Designing a minibinder against a bacterial Arm DNA-binding domain-containing protein

Target, a bacterial Arm DNA-binding domain-containing protein: MRSTFKVLFYLKRNKKKTQSAVPVMGRITVNGTISQFSAKLTGPERLWEVRGGRAKGRSLEADRINRHLDDIRSQLDRHYRDIRDRES

Starting binder: QREKRIRRLFKEYEKLGGPVAILAFLHILQNYSKKEVEELLEKIKDETPKEDYKQYKEIYNEYLKKKQ

This is the structural model for those sequences.
């Protein structure tokens, strides 16, 4: 049976008003067990694409945000595979 | 012997950062016994920042609820 591993990102929205600097959170899911972490990043709510879990558009700000998120995802993917392989 | 291996594994990934530590903890939860996980939590309690330890305990408690 194949194990599942997912990482996704979302905004920590605590208020109804539009915000220019909202914390970005990550969520790790492994075989149905979920945990959250801070991506150590803020971004404007207007740039966020909820379905994709990333910044939308082609602005320098969107690119900066998405590169940061991609780096985190790559790090987690690498270490998930490392753990799986050494603990198989 | 086994408990020493588990703690060594966890500490190795904890050094790489918070999300990687969470990833390692999730692996241990799902592949080791409840007794082994509880022994790990006891051993790292005094060497883990309070906020991180609190999060690991919360993850563990939620995992136990789902296993019922």
């Amino acid at each position: 049976m194949r194990s599942t591993f997912k990482v996704l990102f979302y905004l920590k929205r605590n208020k109804k008003k539009t915000q220019s600097a909202v914390p970005v959170m990550g969520r790790i899911t492994v075989n149905g067990t979920i945990s959250q972490f801070s991506a150590k990043l803020t971004g404007p709510e207007r740039l966020w694409e909820v379905r994709g879990g990333r910044a939308k558009g082609r602005s320098l700000e969107a690119d900066r945000i998405n590169r940061h998120l991609d780096d985190i995802r790559s790090q987690l993917d690498r270490h998930y595979r490392d753990i799986r392989d050494r603990e198989s | 012997q086994r408990e020493k291996r588990i703690r060594r594994l966890f500490k190795e990934y904890e050094k790489l950062g918070g999300p990687v530590a969470i990833l390692a903890f999730l692996h241990i939860l799902q592949n080791y016994s409840k007794k082994e996980v509880e022994e790990l939590l006891e051993k790292i309690k005094d060497e883990t920042p309070k906020e991180d330890y609190k999060q690991y305990k919360e993850i563990y408690n939620e995992y136990l609820k789902k296993k019922q």

All structures and outcomes here were computed rather than measured, with each effect judged by comparing predicted interfaces.

1. The first variant swapped binder glutamate 12 to isoleucine. Glu12, in helix 1, had formed a salt bridge with target Arg86. The calculation disfavored the swap. Isoleucine only grazed Arg86, and losing the charge pair was the likely cost.

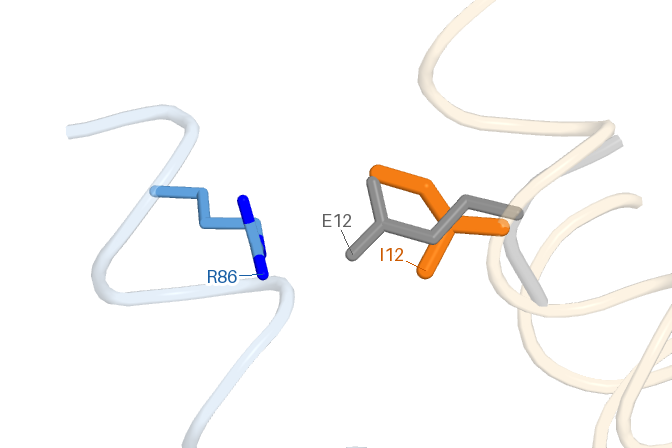
Glutamate 12 to isoleucine near target Arg86, with the old side chain gray, the new one orange and target residues blue. Throughout, dashed lines are the polar contacts of just the one model drawn; the text follows the consensus of the predictions, so the two can differ.

2. Binder glutamine 30, in helix 2, went to asparagine. It had hydrogen-bonded to target Asn31, Thr33 and the Val30 backbone, and packed against Val30. This variant was favored and became the current lead. Asparagine kept the Thr33 and backbone bonds, while binder Tyr63 gained contact with target Thr33. A shorter side chain may have fitted this loop more comfortably.

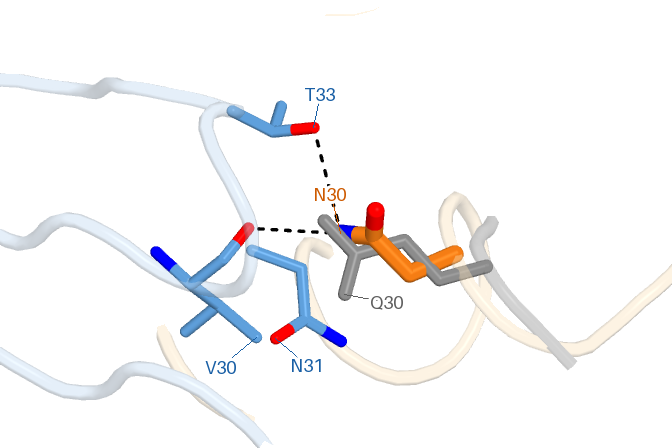
Glutamine 30 to asparagine beside target Val30, Asn31 and Thr33.

3. Three binder swaps came together: tyrosine 13 to phenylalanine, leucine 16 to methionine and isoleucine 22 to valine. Tyr13 had packed against target His79 and Ile83 and hydrogen-bonded to Asp82 and Arg86; the other two touched target His79 and Ile28, respectively. The combination was disfavored. Packing survived, but phenylalanine lacked the hydroxyl for those hydrogen bonds, a plausible cause.

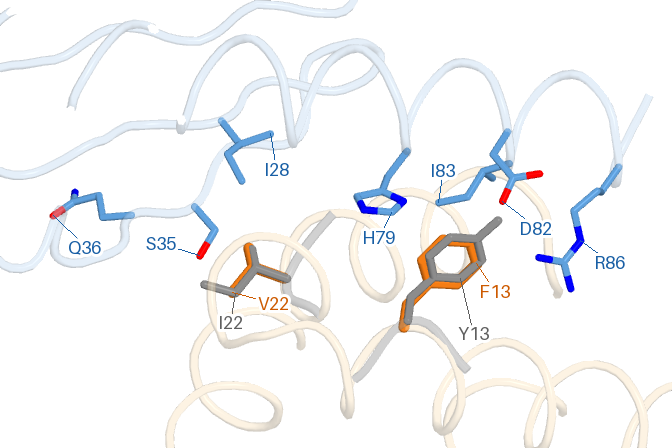
Tyrosine 13 to phenylalanine and isoleucine 22 to valine, with target Ile28, His79, Asp82, Ile83 and Arg86.

4. Next came binder histidine 27 to valine, isoleucine 28 to leucine and glutamate 62 to glutamine. Only His27 had steady contacts, with target Ile83 and Glu87, including a hydrogen bond to the latter. The calculation favored this set, making it the current lead. Val27 nestled against target Val30, Tyr80 and Ile83, while Gln62, in helix 4, packed against target Thr33 and Ile34 and hydrogen-bonded to the Ile34 backbone. Either the hydrophobic fit or the new strand contact could have helped.

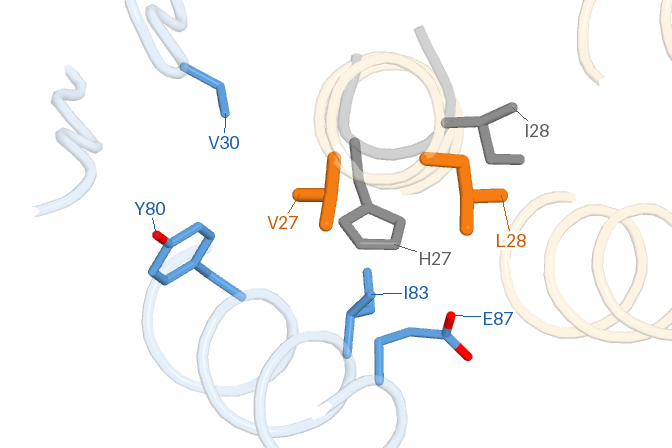
Histidine 27 to valine and isoleucine 28 to leucine, near target Val30, Tyr80, Ile83 and Glu87.

5. This variant changed binder glutamate 12 to tyrosine and proline 19 to serine. Glu12 had paired with target Arg86, and Pro19, in helix 2, had rested on target Phe37 and Leu76. The pair was disfavored by the calculation. Tyrosine found no steady partner and serine kept only Phe37, so both charge pairing and nonpolar packing probably suffered.

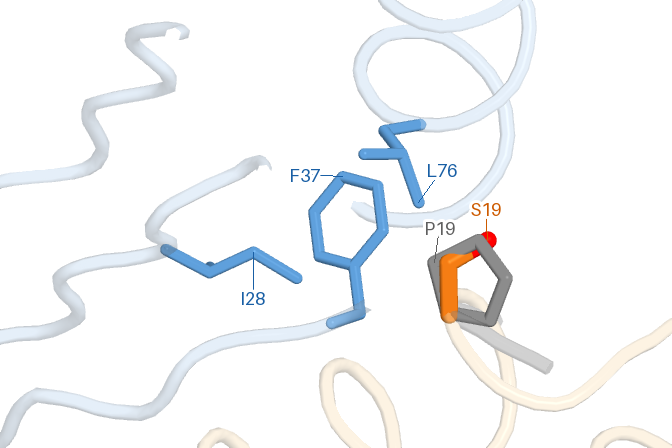
Proline 19 to serine beside target Ile28, Phe37 and Leu76.

6. Binder leucine 26 went to methionine and asparagine 31 to histidine. Leu26 had touched target Ile28, Val30 and Thr33, while binder Asn31 only brushed target Glu87. The result was favored and took over as the current lead. Met26 kept those partners and added target Thr29, Ile34 and Ser35; His31 packed against Glu87. Flexible methionine seemed to suit the strand surface, though histidine may have shared the credit.

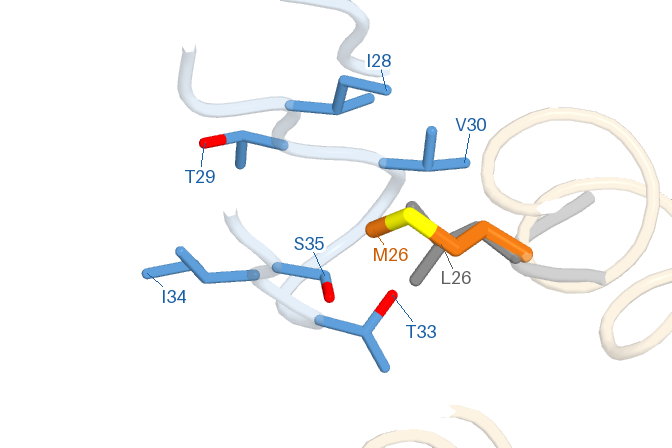
Leucine 26 to methionine against target Ile28, Val30, Thr33 and Ser35.

7. The binder swaps were leucine 9 to methionine, proline 19 to methionine and alanine 24 to lysine. The originals had touched target Glu87, Phe37 and, faintly, Ile83, respectively. The calculation strongly disfavored them. Met19 kept Phe37 and Lys24 packed against Ile83, but Met9 lost Glu87, as did binder Arg5. Helix 1 may have been displaced.

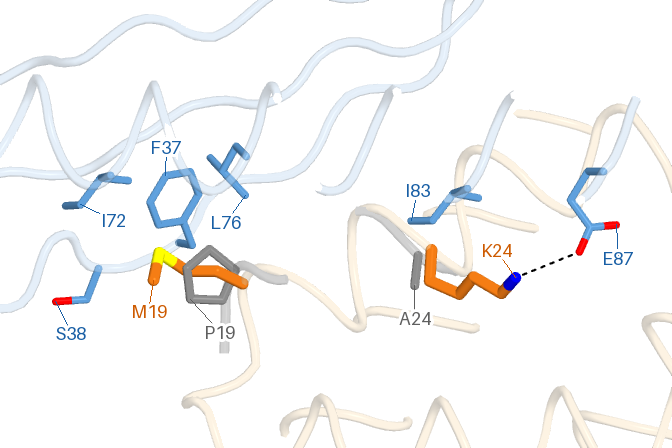
Proline 19 to methionine and alanine 24 to lysine, near target Phe37, Leu76, Ile83 and Glu87.

8. Binder leucine 28, which only skimmed target Ile83 and Glu87, was swapped to alanine. This variant was strongly disfavored. Alanine made no steady contact, but so small a loss did not explain the result. Leucine may have supported the binder's own fold.

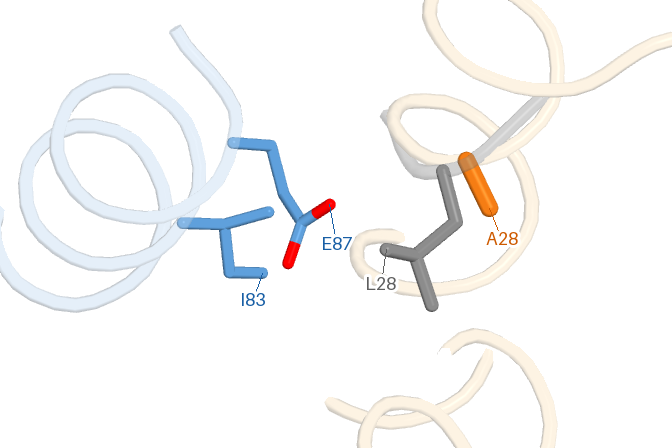
Leucine 28 to alanine near target Ile83 and Glu87.

9. Binder tyrosine 13 went to leucine and proline 19 to isoleucine. Tyr13 had engaged target His79, Asp82, Ile83 and Arg86, and Pro19 had touched Phe37. The calculation came out strongly against the pair. Ile19 added target Leu76, but Leu13 retained only Ile83, and binder Leu16 and Val20 each lost packing. The hold on the target helix had probably loosened.

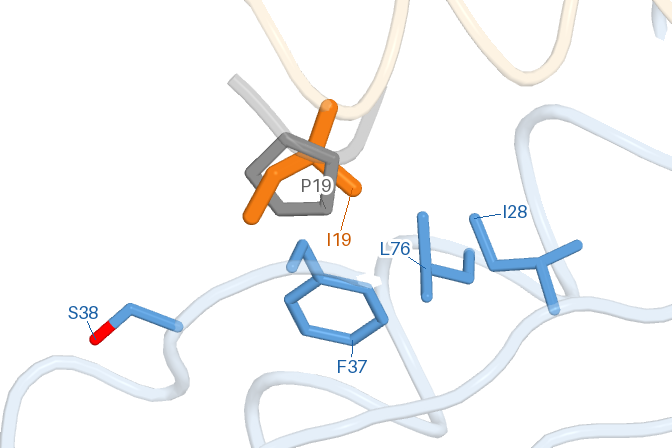
Proline 19 to isoleucine beside target Ile28, Phe37 and Leu76.

10. This variant combined binder arginine 5 to isoleucine with leucine 23 to methionine. Arg5, in helix 1, had a salt bridge to target Glu87 and a hydrogen bond to the Arg86 backbone. Leu23 had sat among target Phe5, Ile28, Leu76, His79 and Tyr80. The variant was disfavored. Met23 kept those neighbors and added Ile83, whereas Ile5 lost contact, making the missing arginine the likelier cause.

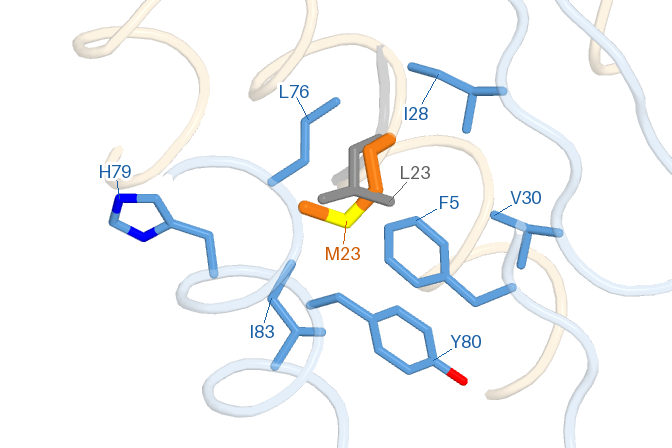
Leucine 23 to methionine among target Phe5, Ile28, Leu76, His79, Tyr80 and Ile83.

11. Binder arginine 5 became asparagine, valine 27 isoleucine and glutamine 62 tyrosine. On the target, Arg5 had engaged Arg86 and Glu87; Val27 had touched Val30, Tyr80 and Ile83; and Gln62 had contacted Thr33 and the Ile34 backbone. The calculation disfavored the trio. Asn5 had no steady partner, Ile27 lost Val30 and Tyr62 lost the backbone hydrogen bond. Any of these could have mattered.

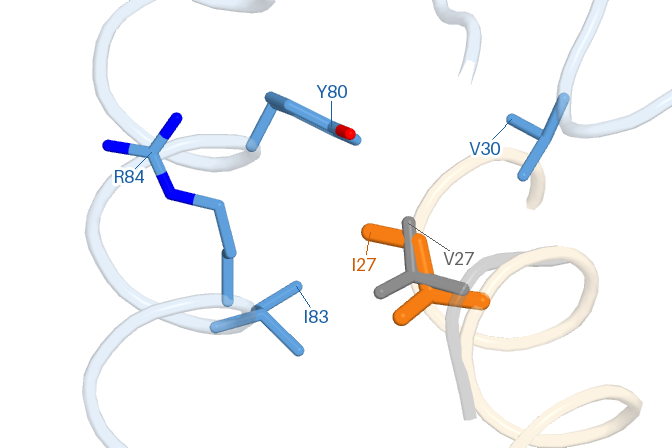
Valine 27 to isoleucine beside target Val30, Tyr80, Ile83 and Arg84.

12. Next were binder glutamate 12 to glutamine, proline 19 to valine and alanine 24 to serine. Their target partners had been Arg86, Phe37 and, marginally, Ile83, respectively. The set was strongly disfavored. Gln12 reduced the salt bridge to a hydrogen bond, and although Val19 added target Leu76, binder Leu9, Tyr13 and Leu16 all lost packing. Helix 1 appeared less well seated.

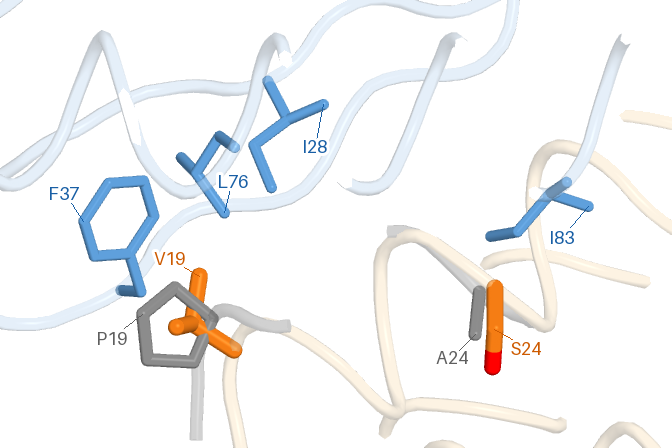
Proline 19 to valine and alanine 24 to serine, near target Phe37, Leu76 and Ile83.

13. This variant swapped binder arginine 5 to tyrosine, tyrosine 13 to alanine and methionine 26 to phenylalanine. The first two had gripped the target helix between His79 and Glu87, while Met26 spanned the target strands. The calculation strongly disfavored it. No reliable bound arrangement emerged, so contacts could not be assigned; changing three anchors at once was perhaps too disruptive.

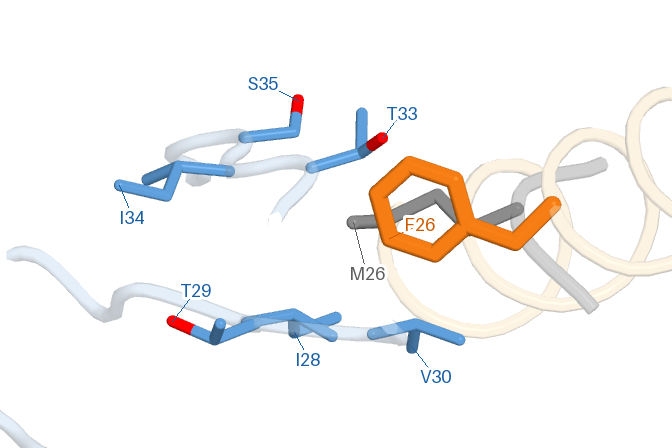
Methionine 26 to phenylalanine, with target Ile28, Val30, Thr33 and Ser35.

14. Binder tyrosine 13 went to glutamine, alanine 24 to isoleucine and asparagine 30 to valine. On the target, Tyr13 had contacted His79, Asp82, Ile83 and Arg86, Ala24 had grazed Ile83, and Asn30 had hydrogen-bonded to Asn31. These swaps were heavily disfavored. Ile24 packed against Ile83, but Gln13 lost steady contact, Val30 of the binder scarcely reached its partner, and binder Glu12 lost its salt bridge. A shifted helix 1 was one possible explanation.

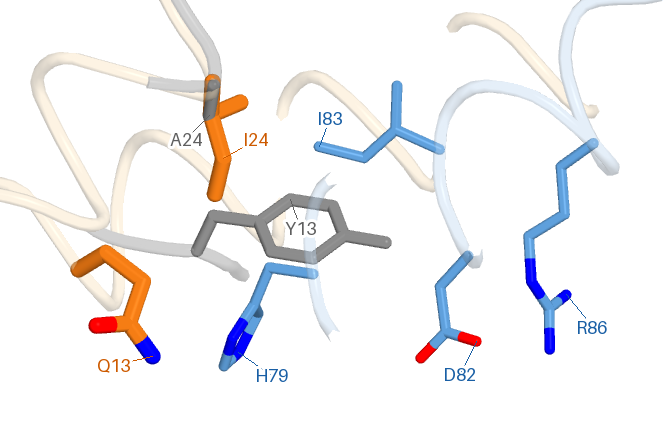
Tyrosine 13 to glutamine and alanine 24 to isoleucine, beside target His79, Asp82, Ile83 and Arg86.

15. Binder valine 27, packed against target Val30, Tyr80 and Ile83, was changed to arginine. The calculation strongly disfavored this swap. Arginine gained a hydrogen bond to Tyr80 and a salt bridge with target Glu87, but left Val30, and binder Arg5 and Leu9 lost their Glu87 contacts. It probably fitted the nonpolar patch poorly and competed with helix 1.

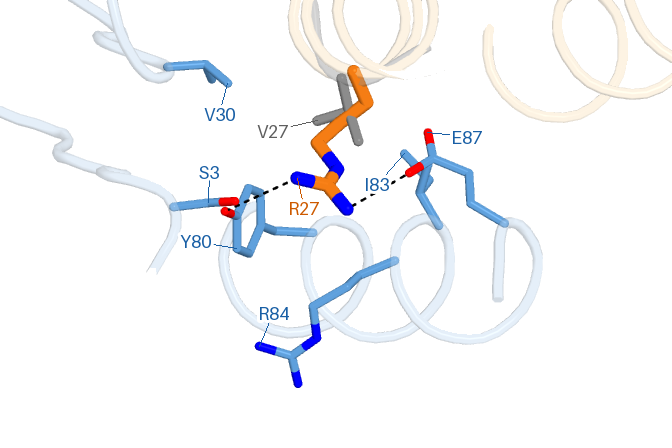
Valine 27 to arginine among target Val30, Tyr80, Ile83, Arg84 and Glu87.

16. Binder asparagine 30, hydrogen-bonded to target Asn31, became threonine. The calculation was essentially indifferent, and the current lead stayed. Threonine barely reached target Asn31, suggesting that this bond was dispensable.

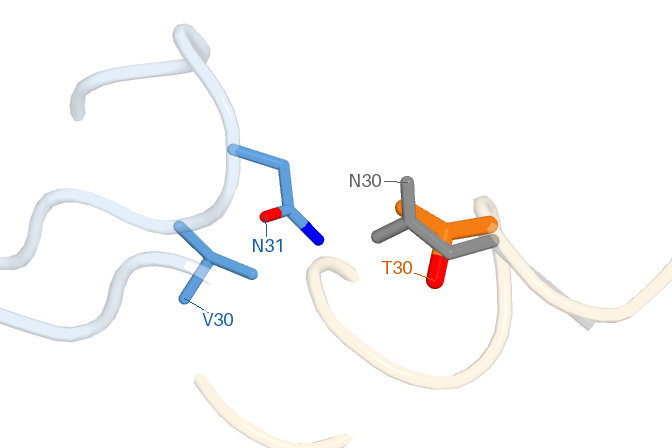
Asparagine 30 to threonine beside target Val30 and Asn31.

17. The binder swaps were proline 19 to isoleucine, methionine 26 to glutamate and tyrosine 32 to phenylalanine. Pro19 had touched target Phe37, Met26 the target strands, and Tyr32, in a loop, had hydrogen-bonded to target Glu87. Together they were strongly disfavored. Ile19 added target Leu76, but Phe32 lost contact, and Glu26 traded most of its packing for hydrogen bonds to target Thr33, Ser35 and the Val30 backbone. Placing a charge on this partly nonpolar surface may have been costly.

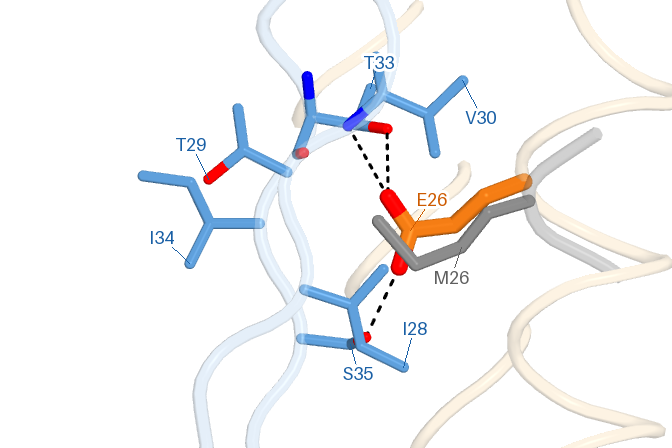
Methionine 26 to glutamate against target Ile28, Val30, Thr33 and Ser35.

18. Binder alanine 24 went to leucine, tyrosine 63 to phenylalanine and lysine 66 to arginine. Ala24 and Tyr63 had brushed target Ile83 and Thr33, respectively, and Lys66 had packed against Gly32. The variant was strongly disfavored by the calculation. Each new residue packed against the same partner, yet binder Glu12 lost its salt bridge and Leu9 its packing. Bulk at position 24 may have pushed helix 1 aside.

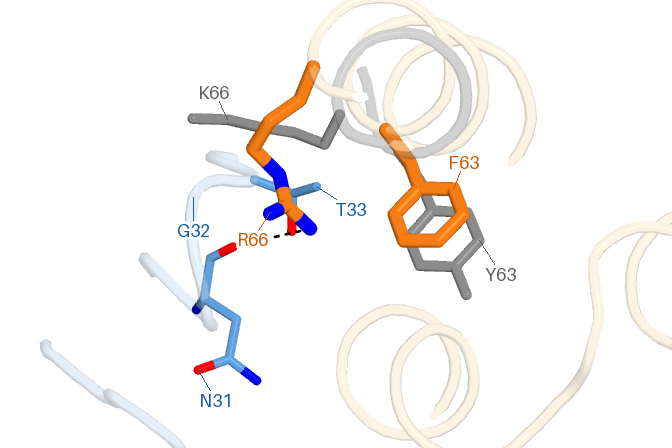
Lysine 66 to arginine and tyrosine 63 to phenylalanine, near target Asn31, Gly32 and Thr33.

19. This variant took binder leucine 9 to tyrosine, isoleucine 22 to arginine and tyrosine 63 to lysine. Leu9 had packed against target Glu87, while the other two lightly touched the target strands. The calculation strongly disfavored the set. Arg22 hydrogen-bonded to target Ser35 and the Gln36 backbone, but Tyr9 only grazed Glu87 and binder Arg5 lost its salt bridge. The new bonds apparently could not offset the losses.

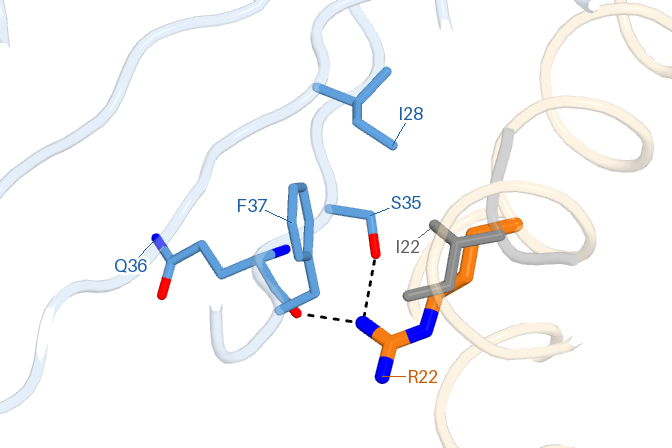
Isoleucine 22 to arginine beside target Ile28, Ser35, Gln36 and Phe37.

The best design was variant 6, carrying Met26, Val27, Leu28, Asn30, His31 and Gln62. It was strongly favored over the start, with a confidently predicted interface.

Final binder: QREKRIRRLFKEYEKLGGPVAILAFMVLLNHYSKKEVEELLEKIKDETPKEDYKQYKEIYNQYLKKKQ

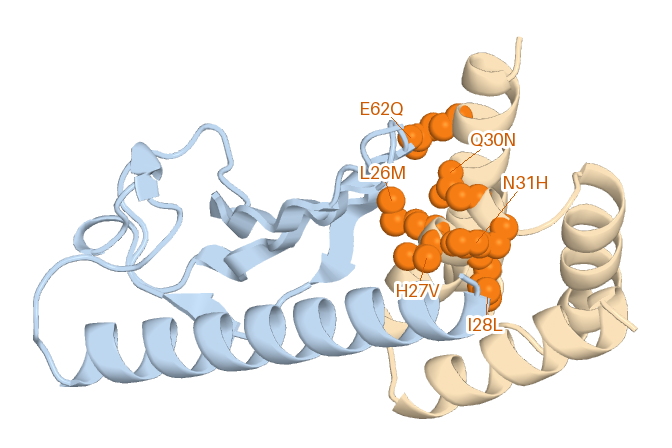
The final complex, with the target pale blue, the binder pale orange and side chains that differ from the start as orange spheres.

For this target, the predictions favored a nonpolar center on binder helix 2: Leu23 among target Phe5, Ile28, Leu76, His79 and Tyr80, compact Val27 against target Val30, Tyr80 and Ile83, and flexible Met26 across the strands. Around it, they favored charged and hydrogen-bonding partners for the target helix: binder Arg5 and Tyr32 for Glu87, binder Glu12 for Arg86, and binder Tyr13 for Asp82 and Arg86. Binder Gln62 supplied a hydrogen bond to the strand backbone, and position 30 accepted either asparagine or threonine.

The predictions disfavored arginine at binder position 27, alanine at 28 and loss of the Glu12 charge. Every variant replacing binder Arg5, Leu9, Tyr13, Pro19 or Ala24 was also disfavored, although none of those swaps was tested alone. Added contacts generally went unrewarded when helix 1 lost its hold on the target.